Student: The target is a maleylpyruvate isomerase family mycothiol-dependent enzyme from Pseudoclavibacter.

Target sequence: MPQRPFPDPDRPYFTPSKRVAGDWSAHIATTLDRTATLLAGLTPEQWETPSKCDGWSVRDVAGHLAWRLGSPTSSLVREASRGVLRKGLRVDSYLDEVAKREGAAPTEELVDRIRTIAAAKVVSPTRAGISELTEAVVHTYDMTEALGLRIRLSPRSTSAVALVRTRVPLSSAASLAKRNRLRATDARWQIGESGPVLEATAARIVLRLFGRTVELGS

Starting nanobody, numbered sequentially along its chain: DVQLVESGGGLVQPGGSLRLSCAASGRTFSIDVMGWFRQAPGKEREFIGAILNDSSMTYYALSEKGRFTISRDNSKNTLYLQMNSLRPEDTAVYYCAAADEFDDLKEGDFDYWGQGTLVTVSS

Modelled complex:
Amino acid sequence: MPQRPFPDPDRPYFTPSKRVAGDWSAHIATTLDRTATLLAGLTPEQWETPSKCDGWSVRDVAGHLAWRLGSPTSSLVREASRGVLRKGLRVDSYLDEVAKREGAAPTEELVDRIRTIAAAKVVSPTRAGISELTEAVVHTYDMTEALGLRIRLSPRSTSAVALVRTRVPLSSAASLAKRNRLRATDARWQIGESGPVLEATAARIVLRLFGRTVELGS
Amino acid sequence: DVQLVESGGGLVQPGGSLRLSCAASGRTFSIDVMGWFRQAPGKEREFIGAILNDSSMTYYALSEKGRFTISRDNSKNTLYLQMNSLRPEDTAVYYCAAADEFDDLKEGDFDYWGQGTLVTVSS
């Protein structure tokens, strides 16, 4: 299906709601469904492209998403505990192992798993908070930005994820938002109340706030 | 510049079924989500469910208990609401709505509205 065009560029900018807690299941589902549709159209070469998440290809990121958002909490705790015991206290090394393992599945299977997760978030009200939305949004952008592809994610979703990240005390994200007004030109939101306006896509702003190497406008 | 026209309302006996249609015209390519609301006399407008324009993903209000099904024509110009096991409490004006932007699926998040079609469930 053809990609839906971005919102009207004349739409005024909004400031995201400070309330980011609560049920994000519909937004997680929409994000994952759109991500799965984009992934279903990728070539084998695109699946092997390094993502914006250092050390992970597009395939690895998709594997991580399917595992992180599709596994029951008890399974995630069990697997993390086993990884800590086997690898010492190196959770990052374990997560890398999982991403590579899960990403090795056939690409059609990865796409189907992500779609199934999206459907499950709508049907069964399970744990579906800002942490899960953050995983869906940031890692989708890790893939699409690296591929030079555009994806339309809800402005409510992307602004909430960005805002939560700027609230981490003493972080570079908090400092960036304090010194600048970050303006997402496609999603039409702004974070930050003073300083120069930095314009970019929601993808680039979110990725920058999460420590990826991307440039924002001047 | 998007027009929505509902049809299929009318009088039906309790336990009966009814299928509502919503024809969309105008700048339909800009629509991100379409949905159904209803408003019973003296009550606030109530969300029933919605469907994304670029996928088969559907969202239902938790209160519907599986009696209502939303579907869309493959052309994406017509939205349907299938209502089964109707009860007198389902008596309401039913509205088709659409938005350029998926959001929280509340009344204020929809940009375009039809004029409504009356459904009366009575013996």

Tutor: Every structure and outcome here comes from computation rather than measurement.

Student: The first candidate is N53W, in the binder's CDR2, where N53 only grazes target M1. How well does the nanobody bind after this mutation?

Tutor: Better than before, the prediction says, so this becomes the working design. W53 shows no consistent contact with the target in this model, which leaves the gain unexplained.

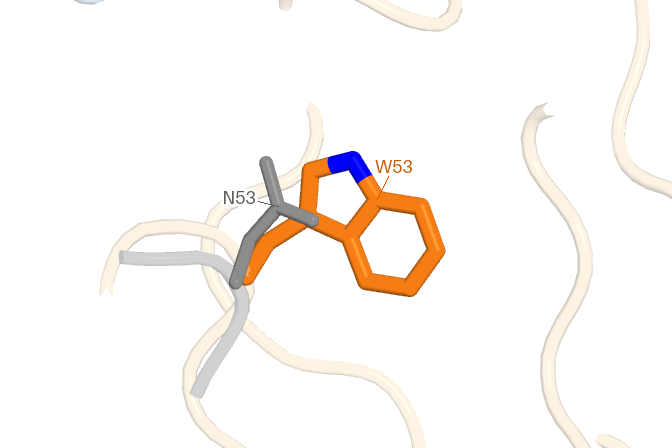
N53W, with the old side chain gray and the new one orange; target residues are blue in close-ups, but none is near enough to draw here. The close-ups each come from a single predicted structure, whose polar contacts are dashed; the text follows the consensus of the predictions, so the two can differ.

Student: Binder M57, also in CDR2, rests against target D33 and A118. Would M57L be worth keeping?

Tutor: Not especially; predicted binding barely changes, and M57 stays. Leucine touches target A29, D33, A119 and V122, apparently trading one hydrophobic fit for a comparable one.

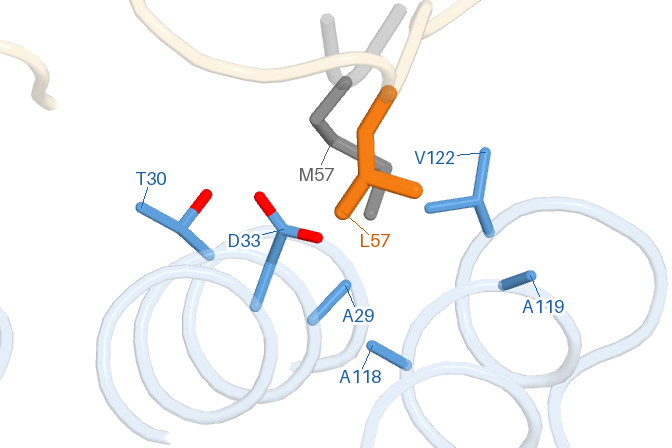
M57L with target A29, T30, D33, A118, A119 and V122.

Student: In CDR3, binder D103 lies against target R156 and forms a salt bridge with it. Is D103F enhancing, neutral or detrimental?

Tutor: Strongly detrimental to predicted affinity, so it is dropped. The candidate cannot be placed reliably on the target. Perhaps a bulky, nonpolar ring is hard to accommodate in these polar surroundings.

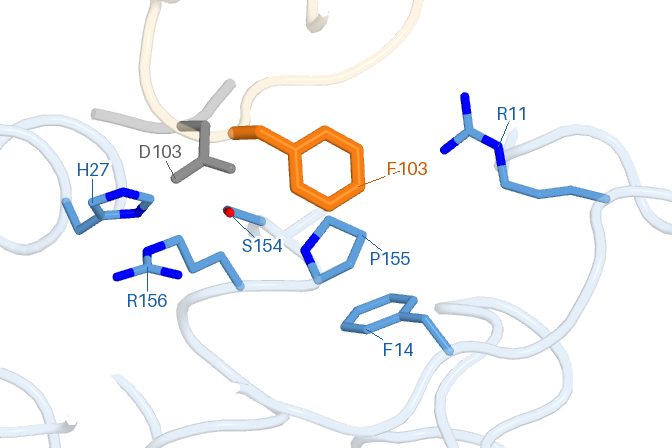
D103F with target R11, F14, H27, S154, P155 and R156.

Student: And how does binding look if D103V replaces that same partner of target R156?

Tutor: Probably far weaker than in the working design, which keeps D103. Valine only brushes target H27. Salt bridges appear elsewhere, from binder D32 to target R152 and binder D100 to target R11, but do not compensate. A purely hydrophobic side chain seems a poor match here, even a small one.

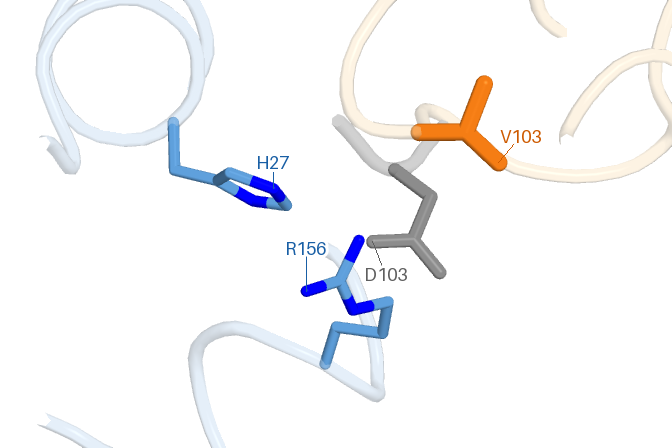
D103V with target H27 and R156.

Student: Binder I31, in CDR1, makes a backbone hydrogen bond to target R4. Would I31E be worth adopting?

Tutor: No, predicted binding falls sharply, and no dependable arrangement of the complex emerges. Glutamate near an arginine may sound attractive, but the original bond uses the backbone. Isoleucine may help shape the loop that presents it.

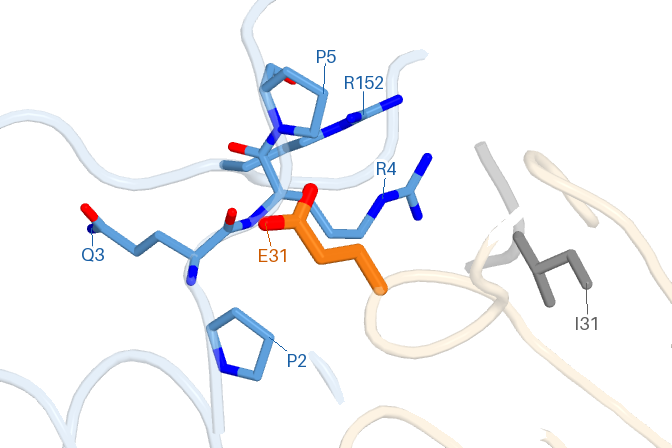
I31E, laid onto the earlier design's pose, with target P2, Q3, R4, P5 and R152.

Student: Binder S55, in CDR2, hydrogen-bonds to target D33. How would you classify S55H?

Tutor: As highly detrimental in the prediction, so S55 stays. Histidine hydrogen-bonds to target D33 and T37 and presses against both, so the contacts don't explain the loss. The larger ring might strain a spot that serine fits comfortably.

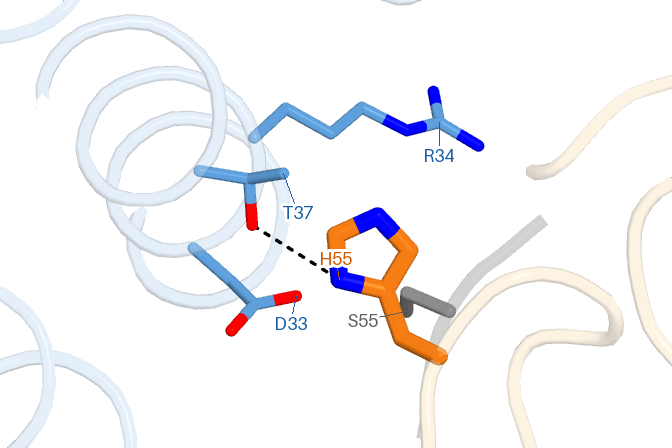
S55H with target D33, R34 and T37.

Student: Nearby, binder L52 sits against target T30. How well does the L52Q candidate bind?

Tutor: Probably much less well, and it is set aside. Its position on the target is too uncertain to read contacts from. Glutamine is similar in size but polar, so leucine's nonpolar packing may be what matters.

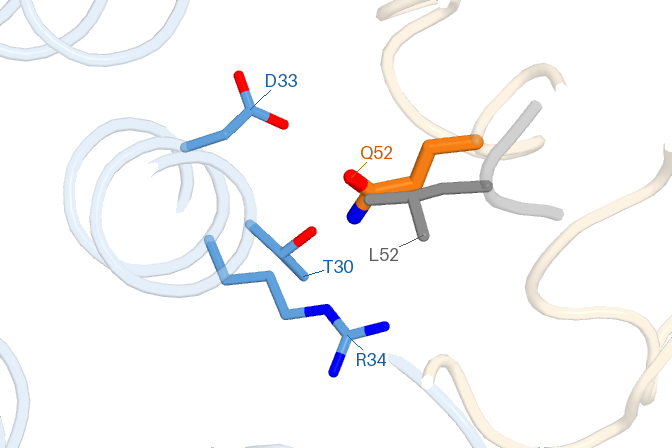
L52Q with target T30, D33 and R34.

Student: Binder F110, in CDR3, has no lasting contact with the target. Is F110L worth keeping?

Tutor: No, computed binding declines steeply, with no trustworthy model of the complex. Direct contacts can't account for that. The ring may support CDR3 from within the nanobody, positioning the residues that do reach the target.

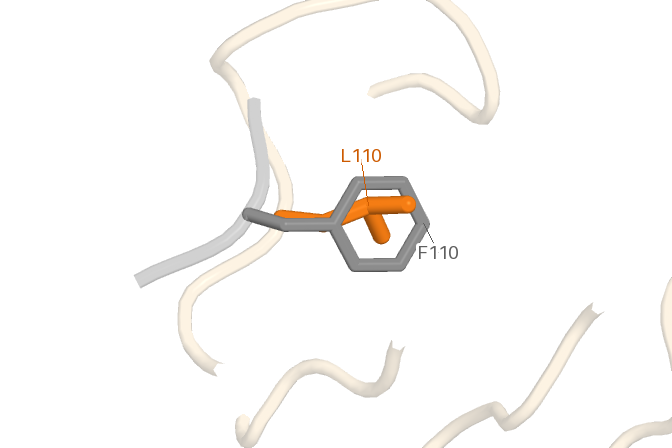
F110L, with no target residue near enough to draw.

Student: Back in CDR1, binder F29 leans on target P5. Does F29S enhance affinity, harm it or leave it alone?

Tutor: It enhances predicted affinity and joins N53W in the working design. S29 makes a backbone hydrogen bond to target R4. Binder D32 gains a salt bridge to target R152, binder M57 reaches target A29, and binder F102 swaps its backbone hydrogen bond to target S154 for packing. Removing the ring may let the whole interface settle differently.

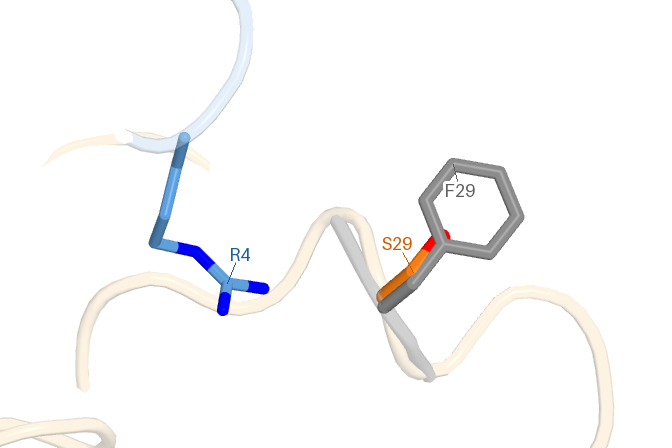
F29S with target R4, the old binder laid onto the new pose.

Student: L52S changes the CDR2 leucine that rests on target T30. How well does that candidate bind?

Tutor: Probably far less well, so L52 stays. Serine hydrogen-bonds to target R34, and binder S30 and F102 gain backbone bonds. However, binder M57 leaves target A29, and binder Y59 and D103 lose hydrogen bonds to target T30 and S154, respectively. Both polar replacements fare badly, suggesting that this position needs hydrophobic packing.

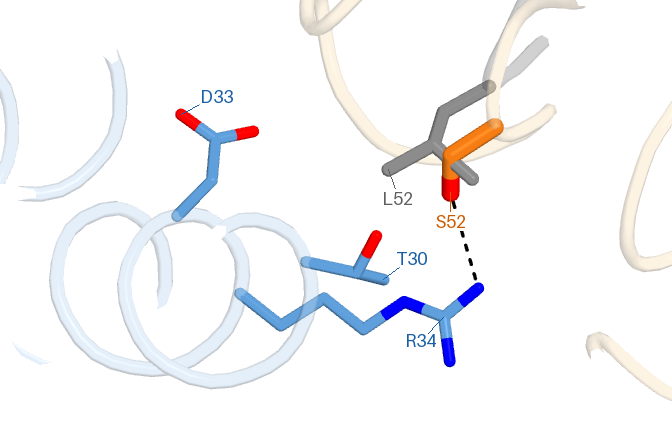
L52S with target T30, D33 and R34.

Student: Binder M57 now touches target A29, D33, A118 and V122. Would M57L be worth adopting in this working design?

Tutor: Yes, predicted binding improves, and it is carried forward. Leucine lies against target A29 and D33. Binder Y59 shifts a hydrogen bond from the backbone of target T30 to that of A26, while target H27 bonds to the backbone of binder D103 instead of to D104. The same mutation is about neutral without F29S, so leucine may suit the resettled interface better.

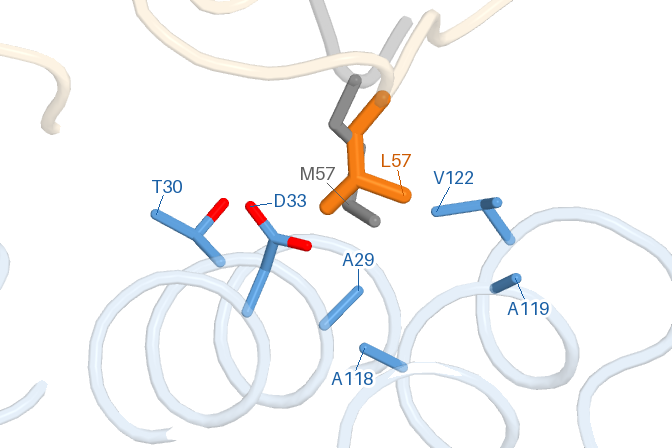
M57L with target A29, T30, D33, A118, A119 and V122.

Student: Binder D103 now hydrogen-bonds to target H27, S154 and the backbone of R156, and sits against P155 and R156. How do you classify D103T?

Tutor: Detrimental, by prediction, so it is not kept. Threonine retains the backbone bond to target H27 and the packing against R156, but loses the other contacts. Gains at binder L57, F102 and D104 don't make up for it. Like valine, threonine branches close to the backbone, which may be awkward here.

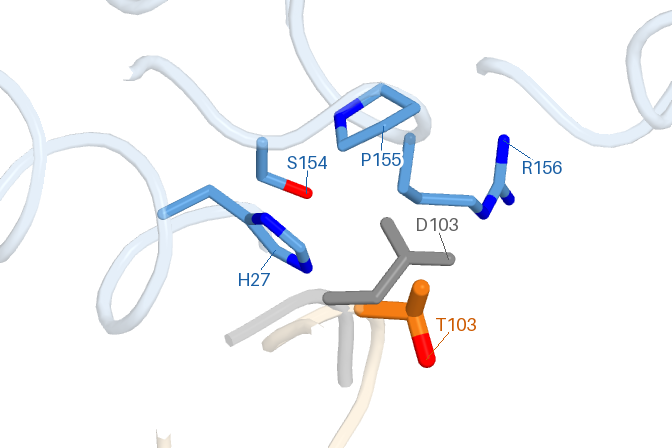
D103T with target H27, S154, P155 and R156.

Student: D103R reverses the charge of that same aspartate beside target S154 and R156. How well does the nanobody bind then?

Tutor: Probably better than before, and R103 enters the working design. It keeps backbone hydrogen bonds to target H27 and S154, yet brings positive charge near target R11 and R156, so the contacts don't explain the gain. Negative charge is evidently not required. A polar side chain without an early branch may be what counts.

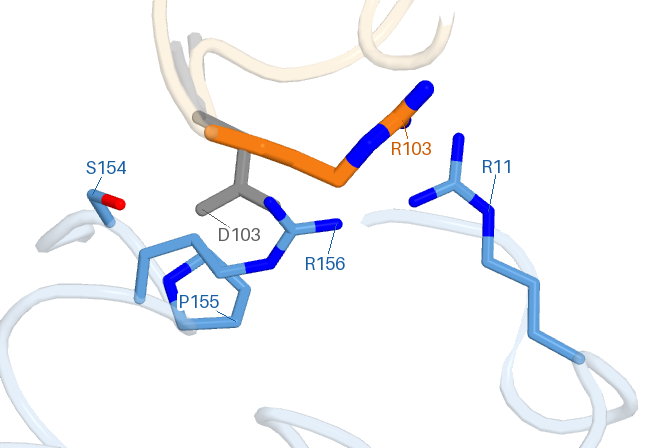
D103R with target R11, S154, P155 and R156.

Student: Binder D32, in CDR1, forms salt bridges with target R34 and R152 and nestles against the latter. Would D32E be worth keeping?

Tutor: No, expected binding drops a great deal. Glutamate preserves both salt bridges but not the packing against target R152. Although binder D100 reaches target P7, binder R103 loses its backbone bond to target S154, and binder D104 no longer rests on target H27. The extra methylene may push the surfaces out of register.

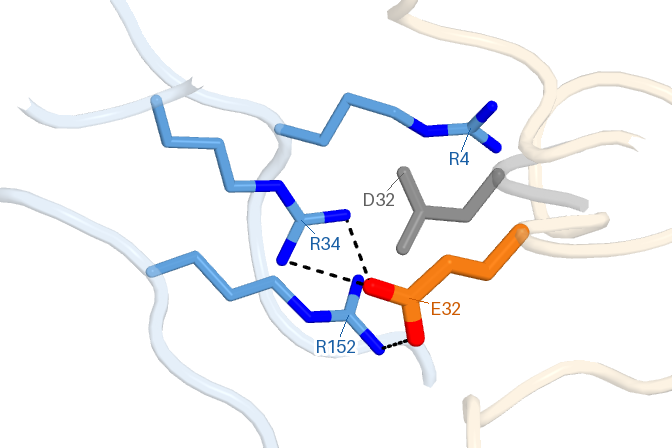
D32E with target R4, R34 and R152.

Student: Which design comes out best overall?

Tutor: The one carrying F29S, N53W, M57L and D103R. It is predicted to bind far better than the start, and its interface is modelled with confidence.

Final sequence: DVQLVESGGGLVQPGGSLRLSCAASGRTSSIDVMGWFRQAPGKEREFIGAILWDSSLTYYALSEKGRFTISRDNSKNTLYLQMNSLRPEDTAVYYCAAADEFRDLKEGDFDYWGQGTLVTVSS

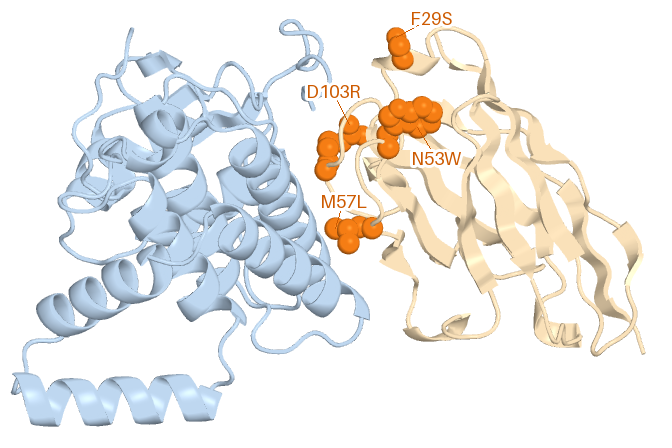
The whole final complex, with the target pale blue, the binder pale orange and side chains that differ from the start as orange spheres.

Student: So what does this target want from a binder?

Tutor: The predictions favor acidic side chains facing its arginines: binder D32 with target R34 and R152, D54 with R34, E101 and D111 with R11, and D109 with R156. Of these, only D32 is varied, and there the shorter acid is preferred.

Along the target's helices, they favor hydrophobic and aromatic packing: binder L52 on target T30, L57 on A29, D33 and V122, Y59 on A26 and V122, and F102 on A26, H27 and T30. Small binder S55 supplies a hydrogen bond to target D33. Target R4 meets the backbones of binder S29 and I31 and, in the final model, the side of W53. At binder position 103, arginine does best, followed by aspartate.

They disfavor polar replacements for binder L52, histidine at 55, glutamate at 31 or 32, and phenylalanine, valine or threonine at 103. They also favor keeping binder F110, even though it makes no consistent contact with the target.